Side-chain edits in a minibinder against a DinB-like protein

This site on a DinB-like domain-containing protein from Chloroflexota posed a mixed chemical problem. Histidines, arginines and acidic residues lay among small nonpolar patches, so a binder had to cover hydrophobic surface while finding partners for the polar groups it shielded from water. Nothing was measured in an assay: all structures and effects on binding were computed.

Target sequence: MTTGKNAHLNTSLSVRMELLSILNGMDYCLDWKSDPSEWSARELVYHILDTPLGGVHNLVKGILTGEITEYDLWADLTNVTPERAGYDIDQVVADIEQLFQELDDSIGGASDEDIETKMVMMHQKTAGYDEERSLRTILDRTLTVHMRGHLTQLLQVKKALGI

Starting minibinder, 79 residues: MLSFDELYELLAPALEAAGVKANMDEIQPVVDYIYDRSESGREQIEKAEKLLAKAENPKIKAVLEVALRILREYERRSQ

The binder met the target mainly through helix 2, with support from helices 1, 3 and 4. Each mutant was made from, and compared with, the best design up to that point, called the parent sequence. All edits refer to binder residues.

Leu51Val, in helix 3, was predicted to be severely damaging. Leucine had rested against target Tyr129, and with valine the complex could not be modelled reliably. The shorter, branched side chain may have failed to reach the ring or unsettled its own helix, but there were no dependable contacts to decide the matter.

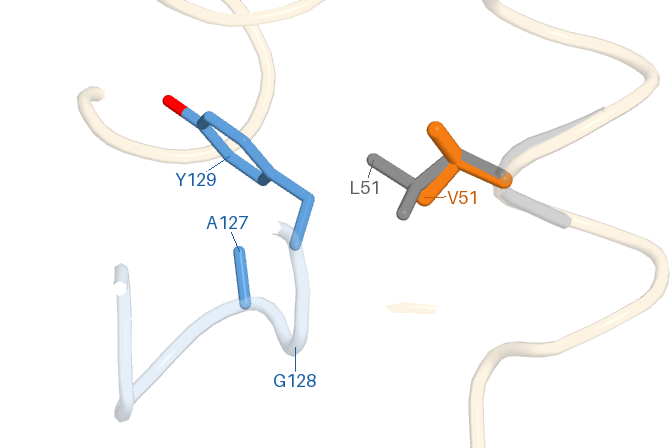
Leu51Val is laid onto the parent's pose near target Ala127, Gly128 and Tyr129, with the old side chain gray, the new one orange and target residues blue. Dashes in these pictures mark polar contacts in a single prediction; the text follows the consensus of the predictions, so the two can differ.

Ile60Tyr, in helix 4, underperformed badly in silico. Isoleucine had touched Ala127 in a target loop, whereas the mutant had no trustworthy placement on the target. A long aromatic side chain was perhaps too bulky for this spot.

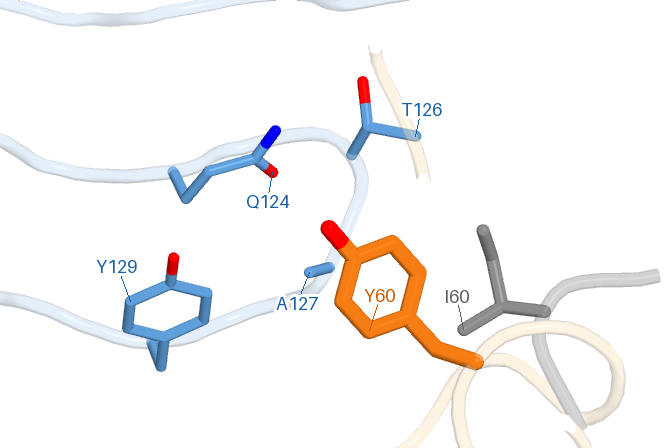
Ile60Tyr is shown beside target Gln124, Thr126, Ala127 and Tyr129.

Glu26Phe, in helix 2, was predicted to be highly advantageous, and this mutant became the parent sequence. Glutamate had made no lasting contact, while phenylalanine lay against target loop residues Ala75, Asp76 and Thr126. Binder Asp25 also settled against target His47, and binder Ile60 reached target Thr126. The ring probably covered unused surface, and removing a negative charge near the target's Asp76 may have helped too.

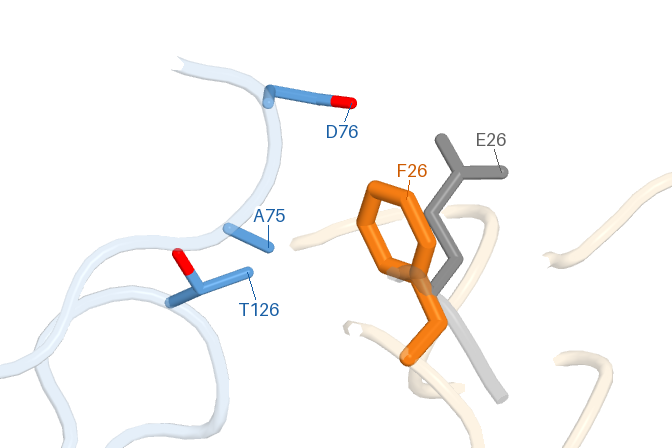
Glu26Phe is shown with target Ala75, Asp76 and Thr126.

Phe26Tyr, at the same position, outperformed its parent by a wide margin in silico and was carried forward. Tyrosine kept the ring's contacts and added a hydrogen bond to target Asp76. Elsewhere, binder Tyr8 met target Val145, while binder Met24 left target His150. The hydroxyl likely gave the carboxylate a polar partner at no cost in aromatic packing.

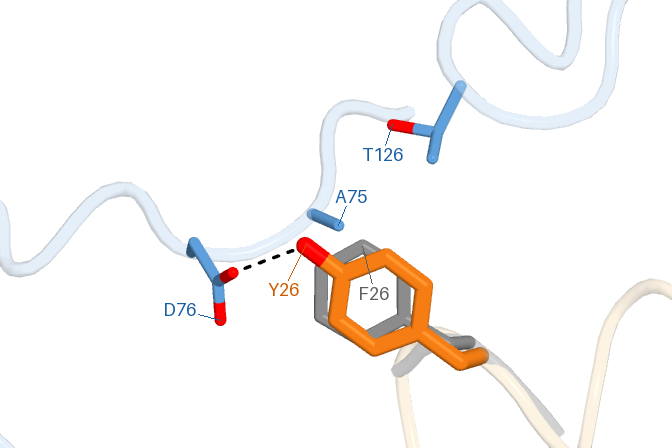
Phe26Tyr appears next to target Ala75, Asp76 and Thr126.

For Pro29Asp, in helix 2, the predicted effect was very damaging. Proline had fitted against target Gln124, Ala127 and Tyr129. Aspartate hydrogen-bonded to that glutamine and kept a backbone hydrogen bond to the tyrosine, but gave up nonpolar contact with the alanine and tyrosine. Binder Phe4, Tyr8 and Met24 also lost target Val145. The new bond apparently could not repay the lost packing and the cost of confining a charge.

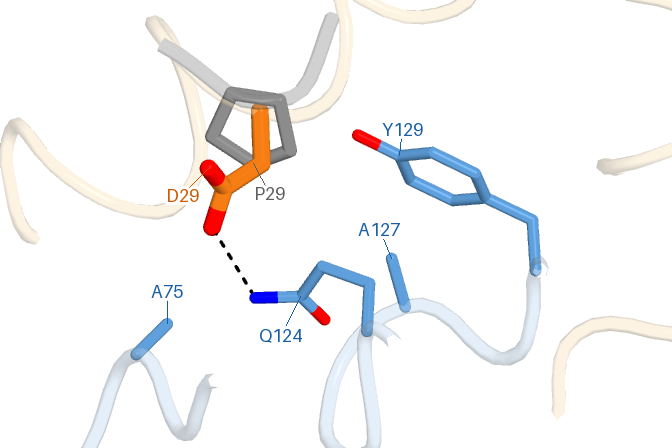
Pro29Asp is drawn among target Ala75, Gln124, Ala127 and Tyr129.

Asp25Ile, also in helix 2, underperformed the parent sequence in silico. Aspartate had hydrogen-bonded to target His47, His146 and His150 and to the backbone of target Asp76, despite lying near that residue's negative charge. Isoleucine instead leaned on target Trp39, Ala75 and Asp76. The histidine bonds seemed to be worth more than extra nonpolar contact and relief from charge repulsion.

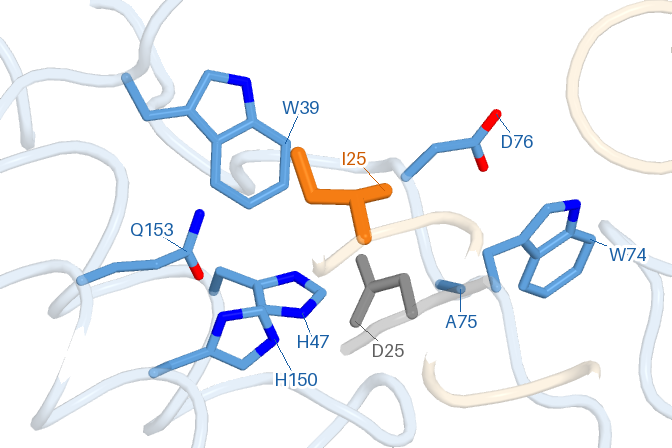
Asp25Ile is shown with target residues including Trp39, His47, Ala75, Asp76 and His150.

Lys59Ala, in helix 4, was predicted to be damaging. Lysine had only grazed target Asp76, and alanine had no consistent partner. Other contacts disappeared, including the salt bridge from binder Asp36 to target Arg141. A positive charge near the target's aspartate may have been useful, though so faint a contact did not explain the result well.

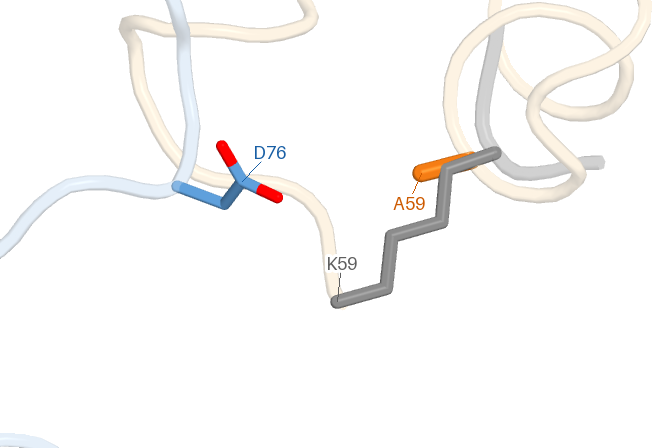
Lys59Ala is shown near target Asp76.

With Asp25Leu, the binder underperformed in silico. Leucine touched target Trp39 and Asp76 but could not reproduce the aspartate's hydrogen bonds to the target histidines. Since leucine suits a helix better than isoleucine does, their shared outcome pointed to the missing carboxylate more than to helix stability.

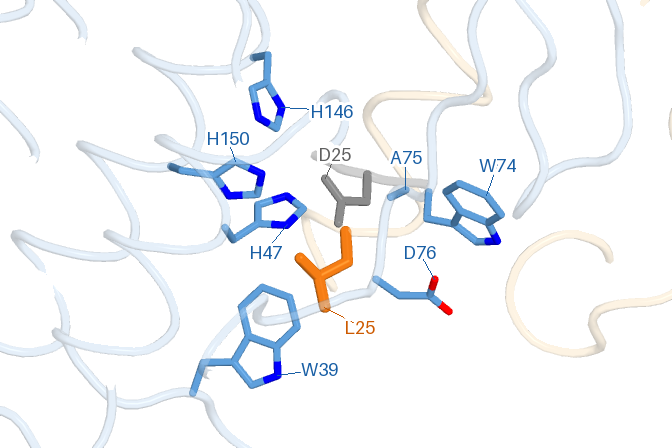
Asp25Leu appears with target residues including Trp39, His47, Asp76, His146 and His150.

The model predicted Ile60Thr to be damaging. Isoleucine had spanned target Thr126 and Ala127, while the smaller, more polar threonine reached only the alanine. Binder Arg37 also lost its hold on target Tyr129, Asp130 and Glu131. Enough nonpolar bulk at position 60 may have helped seat the binder along this loop and the adjoining strand.

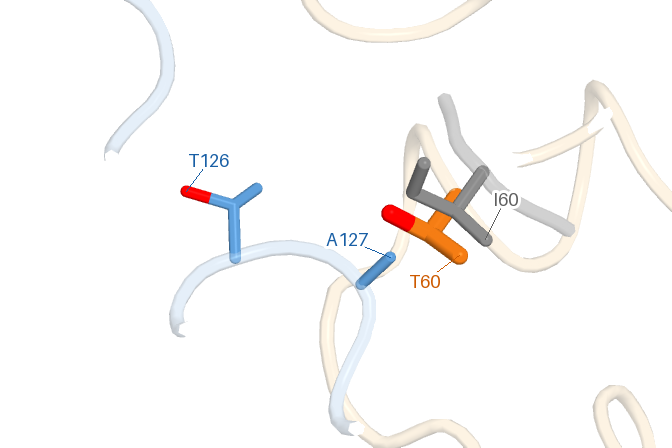
Ile60Thr is drawn against target Thr126 and Ala127.

Asp36Ser, late in helix 2, greatly underperformed in silico. Aspartate had formed a salt bridge with target Arg141 while sitting near the like charge of target Glu131. Serine hydrogen-bonded to both, and farther away binder Asp25 lost its bond to target His47. The attraction to the arginine probably outweighed the repulsion from the glutamate, making a neutral hydroxyl a poor substitute.

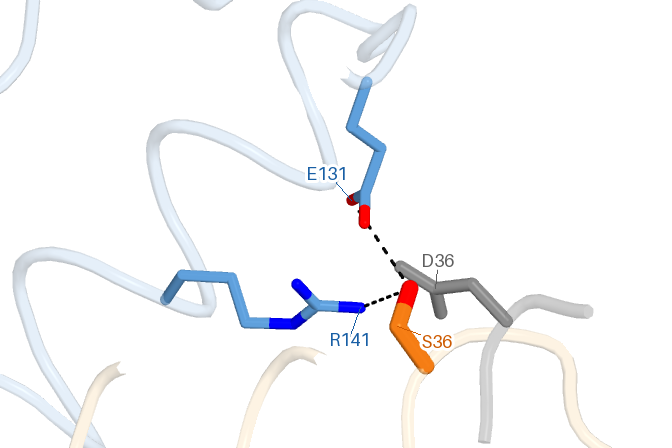
Asp36Ser is shown with target Glu131 and Arg141.

Ile60Trp was predicted to be strongly damaging. Tryptophan touched target Ala127 and hydrogen-bonded to its backbone, but lost the isoleucine's contact with target Thr126, and binder Pro29 drew away from that alanine. Taken with the tyrosine and threonine mutants, this suggested that the position suited a medium-sized aliphatic side chain.

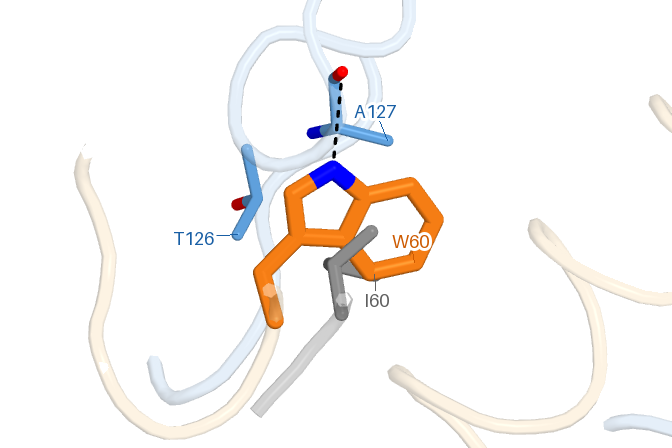
Ile60Trp appears beside target Thr126 and Ala127.

Met24Val, early in helix 2, outperformed the parent sequence in silico and was retained alongside Tyr26. Methionine had contacted target Val145 and Gly149. Valine kept both and added His146 and His150 on the same target helix, although binder Pro29 lost target Ala127. A compact, branched side chain plausibly nestled better into the shallow space over the glycine than a long, flexible one.

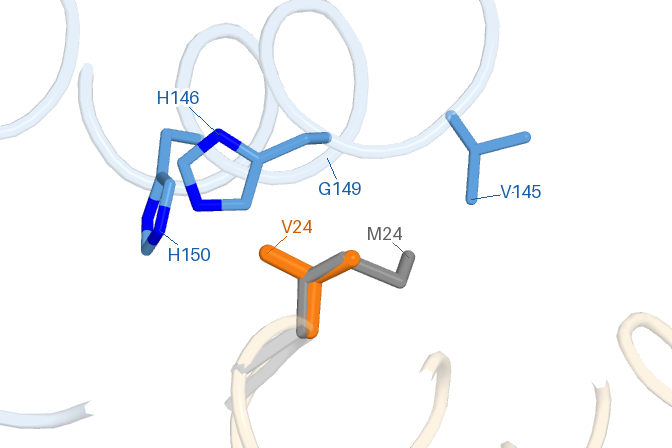
Met24Val is shown against target Val145, His146, Gly149 and His150.

On that parent, Pro29Leu was predicted to be damaging. Leucine kept the contact with target Gln124 and the backbone hydrogen bond to target Tyr129, and it reached target Ala127. However, neither it nor binder Leu51 rested on the tyrosine. Both replacements for proline thus gave up packing against this ring, which hinted that its compact shape mattered as well as its nonpolar character.

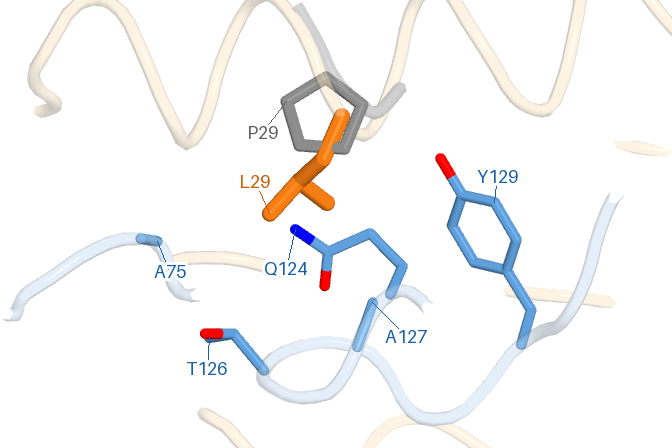
Pro29Leu is drawn with target Ala75, Gln124, Thr126, Ala127 and Tyr129.

The Tyr26Arg mutant underperformed in silico. Arginine formed a salt bridge with target Asp76 but surrendered the ring's packing against target Ala75, Asp76 and Thr126. The bridge between binder Asp36 and target Arg141 was also lost. Charge pairing alone appeared less useful here than a flat ring carrying a hydrogen-bond donor.

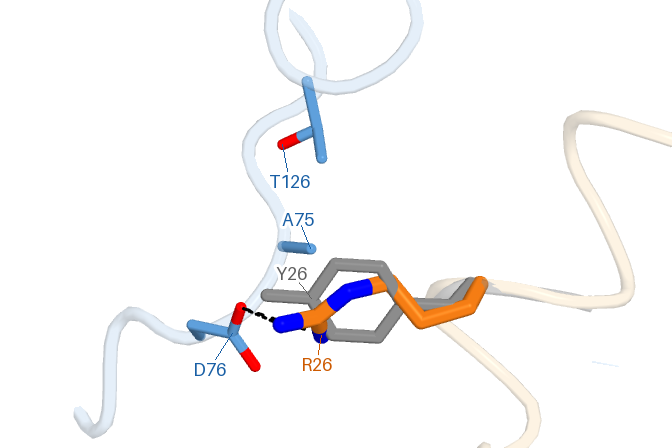
Tyr26Arg is shown near target Ala75, Asp76 and Thr126.

Arg37Tyr, toward the end of helix 2, was predicted to be tolerated, with essentially no change, and was not carried forward. Arginine had lain against target Tyr129, bonded to the backbone of target Asp130 and paired with target Glu131. Tyrosine instead rested on that glutamate and bonded to the backbone of target Glu132, while binder Asn57 reached target Thr126. One set of contacts seemingly compensated for the other.

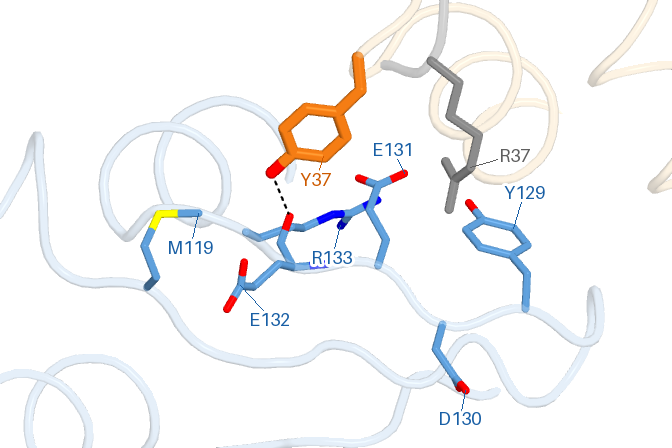
Arg37Tyr appears with target residues including Tyr129, Asp130, Glu131 and Glu132.

The best design overall carried Met24Val and Glu26Tyr, the latter by way of phenylalanine. It far outperformed the starting minibinder in silico, and its interface was predicted with confidence.

Final sequence: MLSFDELYELLAPALEAAGVKANVDYIQPVVDYIYDRSESGREQIEKAEKLLAKAENPKIKAVLEVALRILREYERRSQ

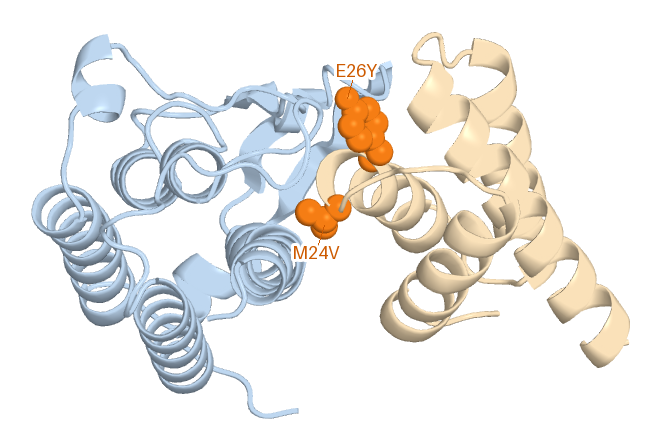
The final complex is shown with the target pale blue, the binder pale orange and the side chains from Met24Val and Glu26Tyr as orange spheres.

The predictions favored a binder whose helix 2 combined close packing with well-placed carboxylates. Position 26 did best with an aromatic ring able to donate a hydrogen bond to target Asp76, position 24 with a compact valine against the target helix, and position 29 with proline beside target Tyr129. Aspartate was preferred at 25, facing the target histidines, and at 36, facing target Arg141. Binder Asp32 paired with target Arg133 and Arg141 but was never varied, while position 37 accepted either arginine or tyrosine.

Beyond that helix, the predictions favored leucine at binder position 51, lysine at 59 and isoleucine at 60. They argued against shortening these side chains, placing large aromatics at 60, replacing the aspartates at 25 and 36 with the neutral residues tried, or trading snug packing at 26 or 29 for an isolated polar bond.